The target is an RNA polymerase sigma-70 region 2 domain-containing protein from Micromonospora: MPVSPVYVVPGPESANDLVKRVADRDRAAFGRLYRRLVRVVFIQVCEIVGRPSVAVAVTRAVFVEVWQLAPRCAVGQVDGLAWVAAIADRRAAERLREIDGPPRPSAPDTTSSSVAN

And here is our starting binder, a 125-residue nanobody: QVQLVESGGGLVQAGGSLRLSCAASGRGFRRLSVGWFRQAPGKEREFVAAITGSGGSTYYADSVKGRFTISRDNAKNTVYLQMNSLKPEDTAVYYCAARWGASFDITKEALYRYWGQGTQVTVSS

Folding the sequences together gives this model.
Amino acid sequence: MPVSPVYVVPGPESANDLVKRVADRDRAAFGRLYRRLVRVVFIQVCEIVGRPSVAVAVTRAVFVEVWQLAPRCAVGQVDGLAWVAAIADRRAAERLREIDGPPRPSAPDTTSSSVAN
Amino acid sequence: QVQLVESGGGLVQAGGSLRLSCAASGRGFRRLSVGWFRQAPGKEREFVAAITGSGGSTYYADSVKGRFTISRDNAKNTVYLQMNSLKPEDTAVYYCAARWGASFDITKEALYRYWGQGTQVTVSS
Repeated sequence: MPVSPVYVVPGPESANDLVKRVADRDRAAFGRLYRRLVRVVFIQVCEIVGRPSVAVAVTRAVFVEVWQLAPRCAVGQVDGLAWVAAIADRRAAERLREIDGPPRPSAPDTTSSSVAN
Repeated sequence: QVQLVESGGGLVQAGGSLRLSCAASGRGFRRLSVGWFRQAPGKEREFVAAITGSGGSTYYADSVKGRFTISRDNAKNTVYLQMNSLKPEDTAVYYCAARWGASFDITKEALYRYWGQGTQVTVSS
């Protein structure tokens, strides 16, 4: 018989719990969140950008953004997993556009292409 | 950019069958996981079924397991939901949704980036 669903009771540290602690600047919680999500974030980013070396850099930027922006998340009802996944998708898509688009000599680096010029 | 168009909804009597289609346009269909969600009047939208891009693994909500079958045809960029033994409780607007890959929780609505406009399924007694 395969085991029950993957969750283990009691009170496991959910991604939501970890994001709430990261919002309070808990570095140990950030380390645990990183270790829990880094592989899945990297895989997701690779599926978008297609190159592992680019995906490493984007994945790093994702977690920098998670650290920097967690205090601005709405606490309580925030889906921490979905929030991290949305950051990963956005940054990977932005990076893919920079790779595929024409050169942008003055565009800000990783957060946008200067398409709204 | 991925666009999704549902079709195949309609009115059917209880015990009957219906097949929904979700046609995807845009690049990367093989890497997309596709899910069906439904929303009955006055209720929150709920997960119905999903099929992953690579490997074709399938997932079903308990309420539809054994009655609904999800499948995909990568040559036609289309996902199908075969709905058998329909019950009035299956009446809802059915939405096709897509996400990249299958990482994280495949049943979680918030992870689906692309959504169709929905197709009405009505199961009469």

The site lies mainly on helices, and we number each chain sequentially, without an antibody scheme. The nanobody engages through its CDR3 loop. Its Phe104 rests on the target's hydrophobic Val40, Val41, Leu81 and Ala85, its Trp100 lies against Ile48, and its Lys108 and Arg113 form salt bridges with Asp79 and Asp89.

Every structure and outcome here is a prediction, untested by experiment. Each trial mutates the best design so far, which we call the incumbent.

We begin with S103A in CDR3, and the computed result is much tighter binding. The serine only grazes the target's Val40, Ile43 and Gln44, whereas alanine settles against Gln44 and hydrogen-bonds to it through the backbone. The binder's Arg31, Trp100 and Lys108 also gain contacts. Shedding the hydroxyl probably lets the loop sit closer, and we keep Ala103.

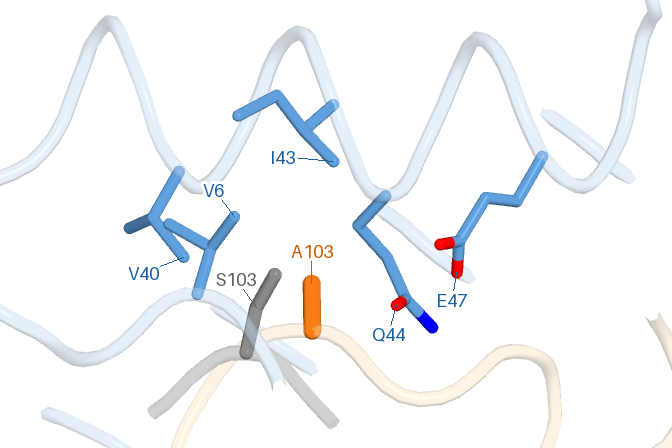
Here is S103A near target Val40, Ile43 and Gln44, with the old side chain gray, the new one orange and target residues blue. These views use one predicted model apiece and draw its polar contacts as dashes; the text follows the consensus of the predictions, so the two can differ.

What A110V does, basically, is reduce predicted binding. Alanine brushes the target's Asp79 and Ala82. Valine presses on Ala82, but the pose shifts and the binder's Lys108 leaves target Leu81, so the added bulk may disturb more than it contributes.

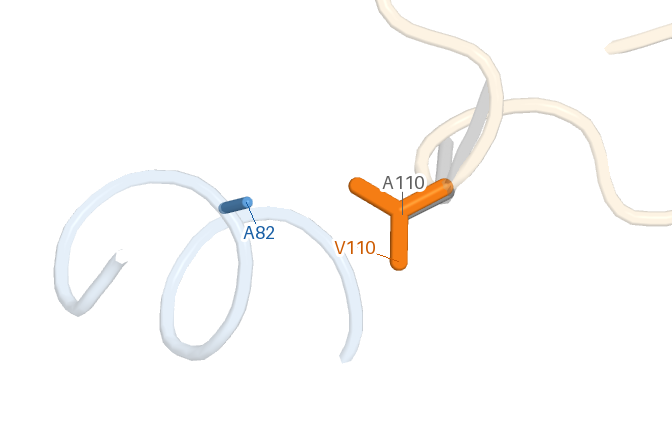
This is A110V beside target Ala82, with the old binder laid onto the new pose.

As a variant of the incumbent, R99Y is predicted to be a far weaker binder. Arg99 hardly reaches the target's Gln44, yet with tyrosine no reliable pose emerges. The contacts don't explain so large a loss.

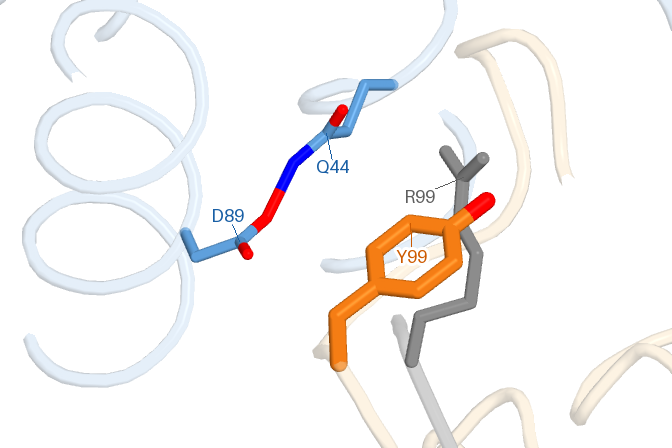
R99Y appears with target Gln44 and Asp89.

For F104D with K108Y, the direction of predicted binding is sharply downward. In the incumbent, Phe104 covers the hydrophobic patch and shares a backbone hydrogen bond with target Val6, while Lys108 pairs with target Asp79. The variant cannot be placed with confidence. Burying a charge and removing a salt bridge could both hurt, and this trial doesn't separate them.

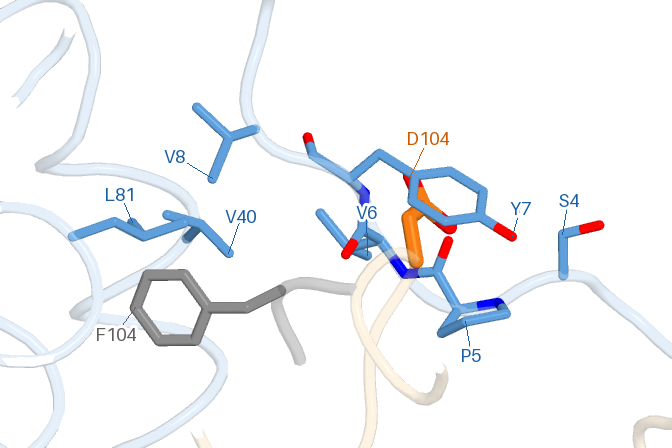
F104D is shown near target Val6, Val40 and Leu81, with the variant laid onto the earlier pose.

According to the prediction, the R99T variant binds much worse than the incumbent. Arginine's faint contact with target Gln44 again gives way to an uncertain pose. Since a small replacement fails as a large one does, arginine may be supporting the shape of CDR3.

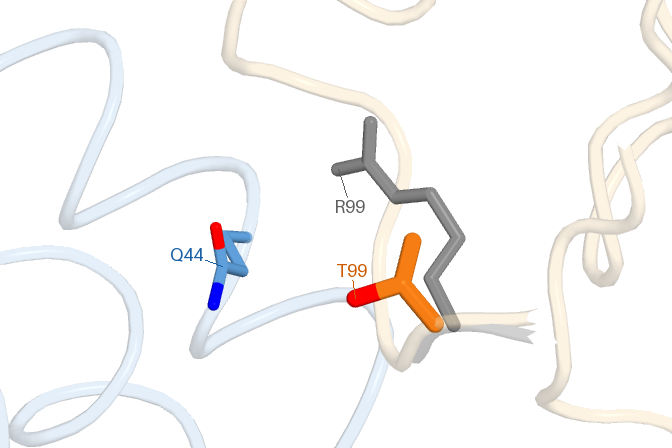
Here is R99T beside target Gln44.

Next come R31K and A103W together, and we compute far weaker binding. Arg31, in CDR1, touches the target's Ile48 and Leu96 and hydrogen-bonds to the Ile48 backbone, while Ala103 fits against target Gln44. The variant has no dependable pose. Tryptophan plausibly crowds the helix, though lysine may share the blame.

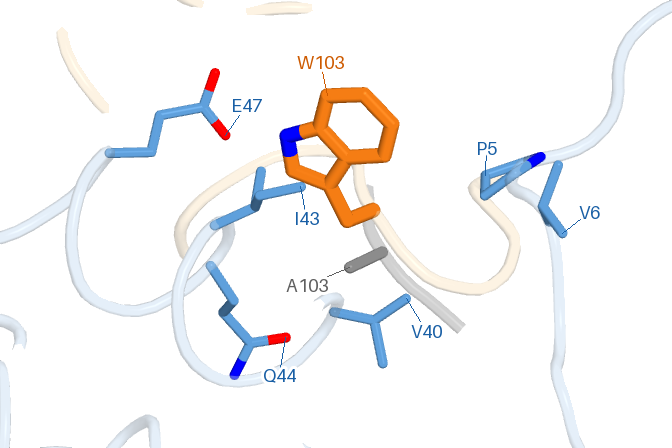
A103W is drawn with target Val40, Ile43, Gln44 and Glu47.

What Y59L does is leave predicted binding about as it was. This CDR2 position trades contact with target Pro5 for Val3, and the binder's Lys108 loses target Leu81. One hydrophobic contact near the target's N-terminus seems about as useful as another, and the incumbent stays.

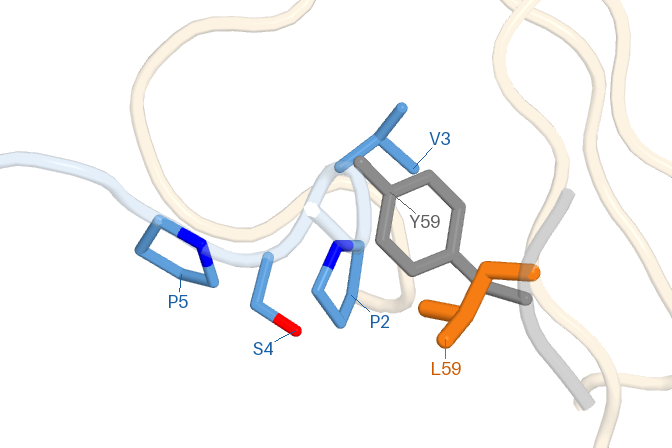
We see Y59L alongside target Pro2 through Pro5.

The F104V variant is expected to be a much weaker binder than the incumbent. Phenylalanine spans the target's Val40, Val41, Gln44, Leu81 and Ala85, whereas valine yields no convincing pose. Hydrophobicity alone apparently isn't enough, and valine is probably too short to bridge this patch.

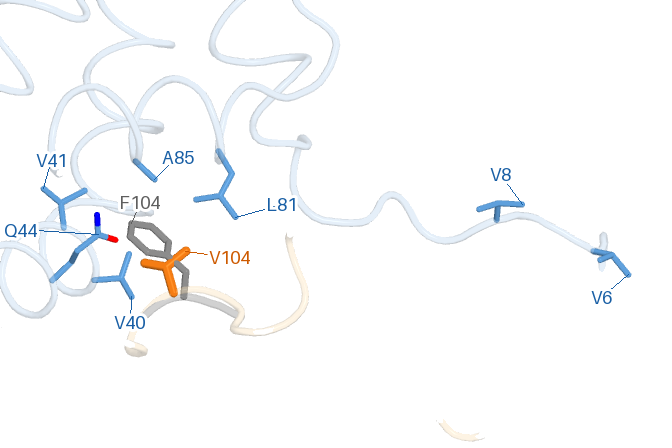
F104V sits among target Val40, Val41, Gln44, Leu81 and Ala85.

With S57A and L111F, predicted binding moves sharply upward. In CDR2, Ser57 skims target Val3, and alanine makes no lasting contact. In CDR3, Leu111 meets only target Ala82, while phenylalanine also reaches Leu81 and Ala85. The binder's Trp100 gains target Ala93, and its Ala103 backbone bonds to Glu47. Meanwhile its Phe104 loses Val41, and its Lys108 loses both Leu81 and the salt bridge. The ring's wider hydrophobic coverage is a plausible explanation, but neither mutation is tested alone. We carry both forward.

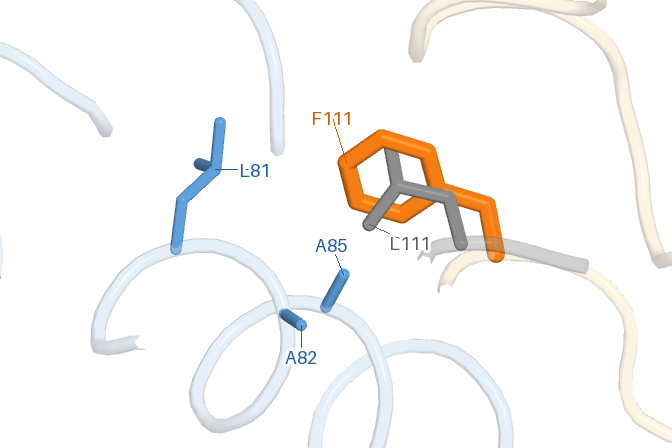
This is L111F with target Leu81, Ala82 and Ala85.

The prediction for R99N with F104W is far worse binding than the new incumbent's. Arg99 scarcely meets the target and Phe104 lies across the hydrophobic patch, but with both replaced the pose is unresolved. Tryptophan may be oversized, although losing Arg99 has been damaging by itself.

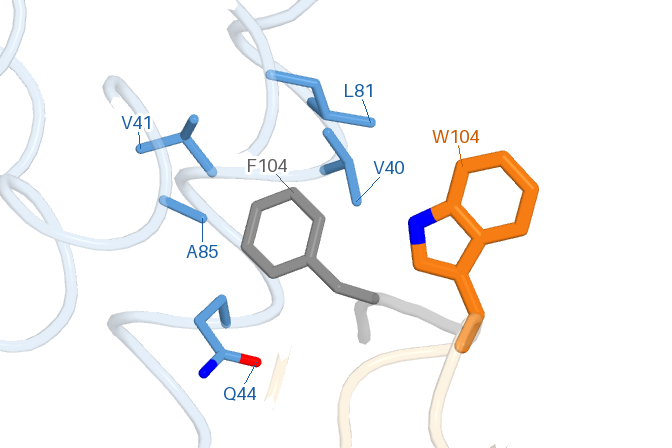
F104W appears near target Val40, Leu81 and Ala85, with the variant laid onto the earlier pose.

For G101V with F104Y, computed binding is much weaker. The binder's Gly101 passes lightly by target Gln44 and Glu47, next to the patch under Phe104, and the variant finds no trustworthy pose. Valine could strain the loop, or the tyrosine hydroxyl could be poorly accommodated; we can't tell which.

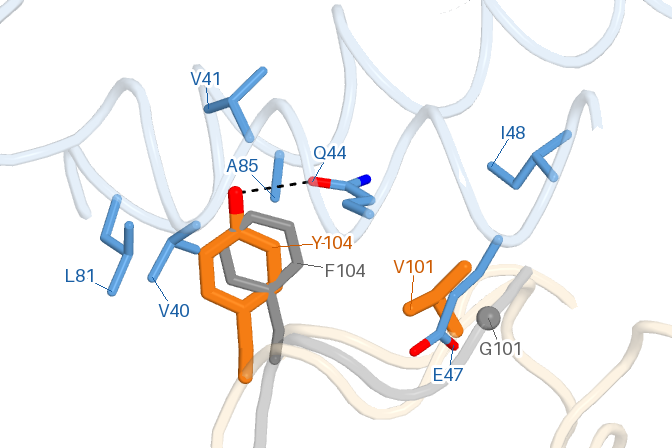
F104Y and G101V are shown with target Val40, Gln44, Glu47 and Leu81.

What F104M does is greatly reduce predicted binding. Methionine keeps the target's Val40, Leu81 and Ala85, and exchanges Gln44 for Val41. Such similar contacts hardly explain the drop, but a flat, rigid ring may fill this space better than a flexible chain.

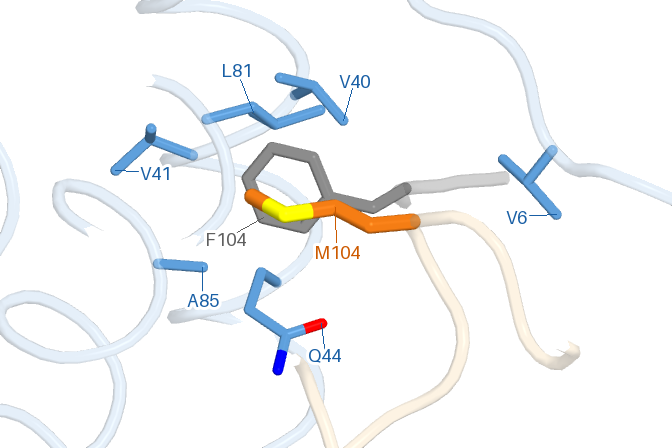
Here is F104M amid target Val40, Val41, Gln44, Leu81 and Ala85.

As a variant of the incumbent, A103E is modelled as a far weaker binder. Glutamate touches the target's Val40 and Ile43 but lacks alanine's backbone hydrogen bonds to Gln44 and Glu47. The binder's Ala102 also loses its bond to Glu47, although Lys108 regains its salt bridge. A longer, negative side chain near Glu47 probably pushes the loop away.

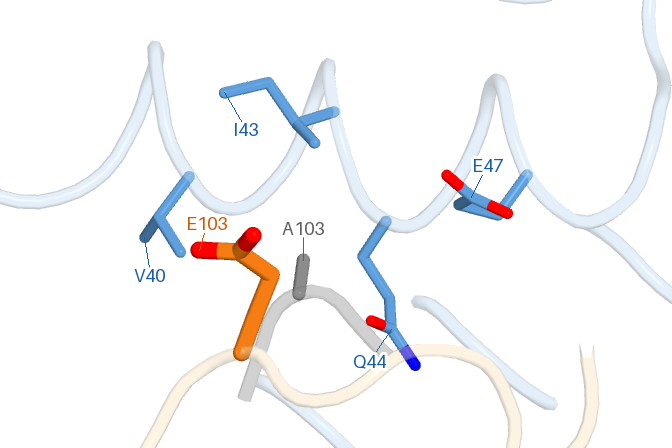
A103E is drawn beside target Val40, Ile43, Gln44 and Glu47.

Take F104D alone, and predicted binding heads steeply downward. The ring's contacts with target Val40, Gln44, Leu81 and Ala85 give way to an undetermined pose. So aspartate is harmful even with Lys108 intact, presumably because a nonpolar patch cannot make up for stripping water from a charge.

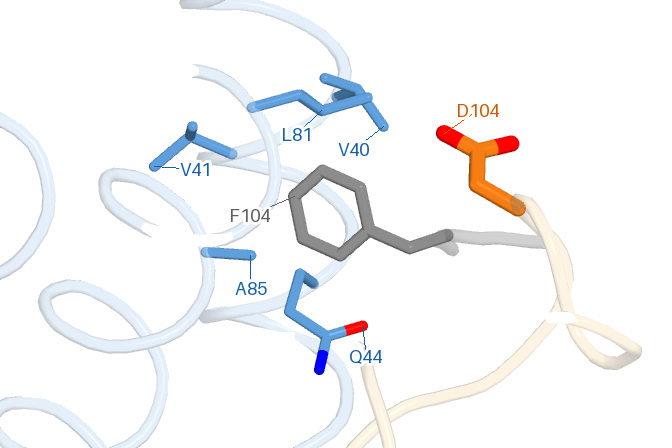
We see F104D near target Val40, Gln44 and Leu81, with the variant laid onto the earlier pose.

According to the prediction, the G28Y variant binds better than the incumbent. This CDR1 glycine has no stable contact, while tyrosine lies against the target's Leu96, Arg97 and Asp100 and hydrogen-bonds to that aspartate. The binder's Arg27 now reaches target Gly101 and Pro103, and its Phe104 recovers Val41. A ring with a polar tip seems to suit this mixed surface, and we keep Tyr28.

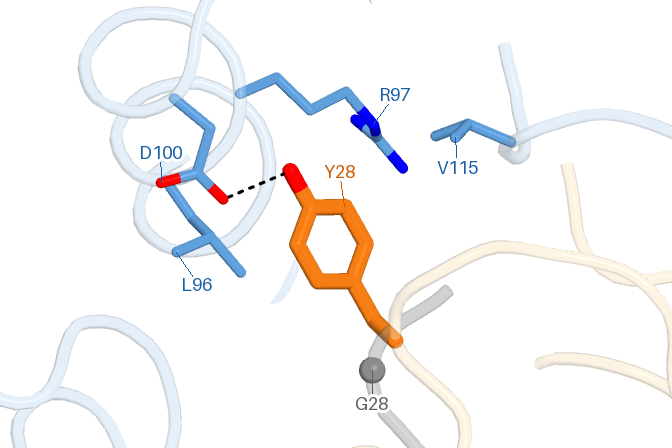
This is G28Y with target Leu96, Arg97 and Asp100.

For A102S, we compute essentially unaltered binding. Serine keeps alanine's backbone bond to target Glu47, and adds a side-chain bond there and a backbone bond to Gln44. However, the binder's Ala103 loses its own bond to Glu47. The changes may roughly cancel, and Ala102 stays.

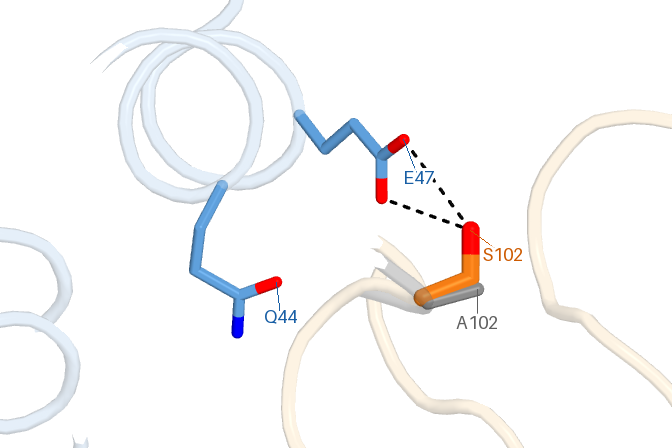
A102S appears beside target Gln44 and Glu47.

What G101F does is cut predicted binding severely. Where glycine makes only glancing contact, phenylalanine leans on the target's Gln44 and Ala85. But the pose shifts, and the binder's Ala102 and Ala103 both lose their backbone bonds to target Glu47. The ring seems to unseat the loop, despite contacts gained by Trp100 and Lys108.

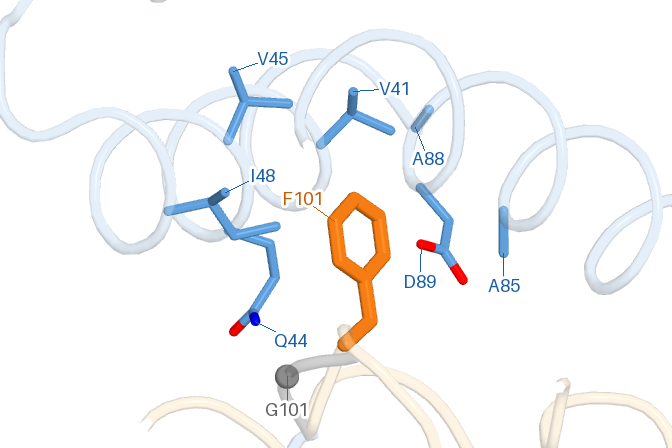
G101F is shown near target Gln44, Ile48 and Ala85, with the old binder laid onto the new pose.

The variant with R27I and F104I is predicted to be a weaker binder. Arg27 bonds to the backbone of target Gly101 and touches Pro103, whereas Ile27 holds no steady contact. Ile104 retains target Val40, Gln44 and Leu81 but misses Val41 and Ala85. The binder's Trp100 and Lys108 gain contacts, evidently too little to compensate, and either mutation could be responsible.

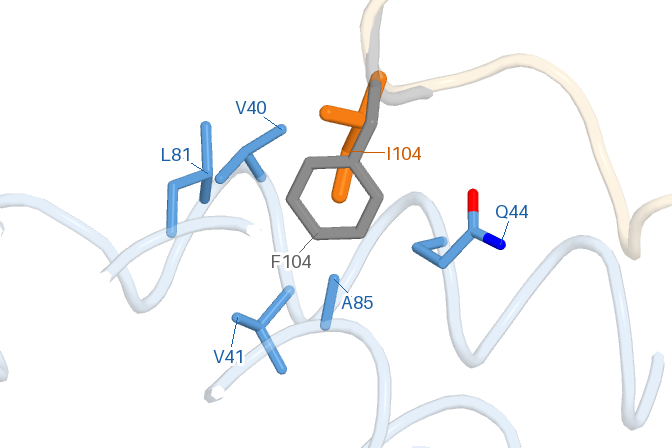
Here is F104I among target Val40, Val41, Gln44, Leu81 and Ala85.

The best design overall carries G28Y, S57A, S103A and L111F, and is predicted to bind far better than the start: QVQLVESGGGLVQAGGSLRLSCAASGRYFRRLSVGWFRQAPGKEREFVAAITGSGGATYYADSVKGRFTISRDNAKNTVYLQMNSLKPEDTAVYYCAARWGAAFDITKEAFYRYWGQGTQVTVSS

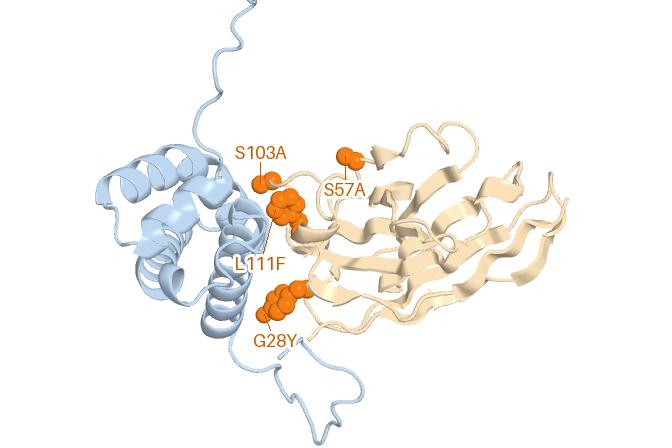
In the whole final complex, the target is pale blue, the binder pale orange, and side chains that differ from the start are orange spheres.

So what does this target want? The predictions favor aromatic rings over its hydrophobic patch: phenylalanine at binder position 104, where every replacement variant fares worse, and probably at 111 too. They favor small residues at binder positions 101 to 103, ideally glycine, then alanine or serine, then alanine, with the backbone bonding to target Gln44 and Glu47.

Around that core, the binder's Trp100 and Arg31 rest on target Ile48, its Arg113 pairs with Asp89, and its Tyr28, alongside Arg27, extends the interface past Leu96. The predictions also favor keeping binder Arg99, however little it touches. They argue against charge on the hydrophobic patch, bulk at 101 or 103, and any added contact that comes with displacing the loop.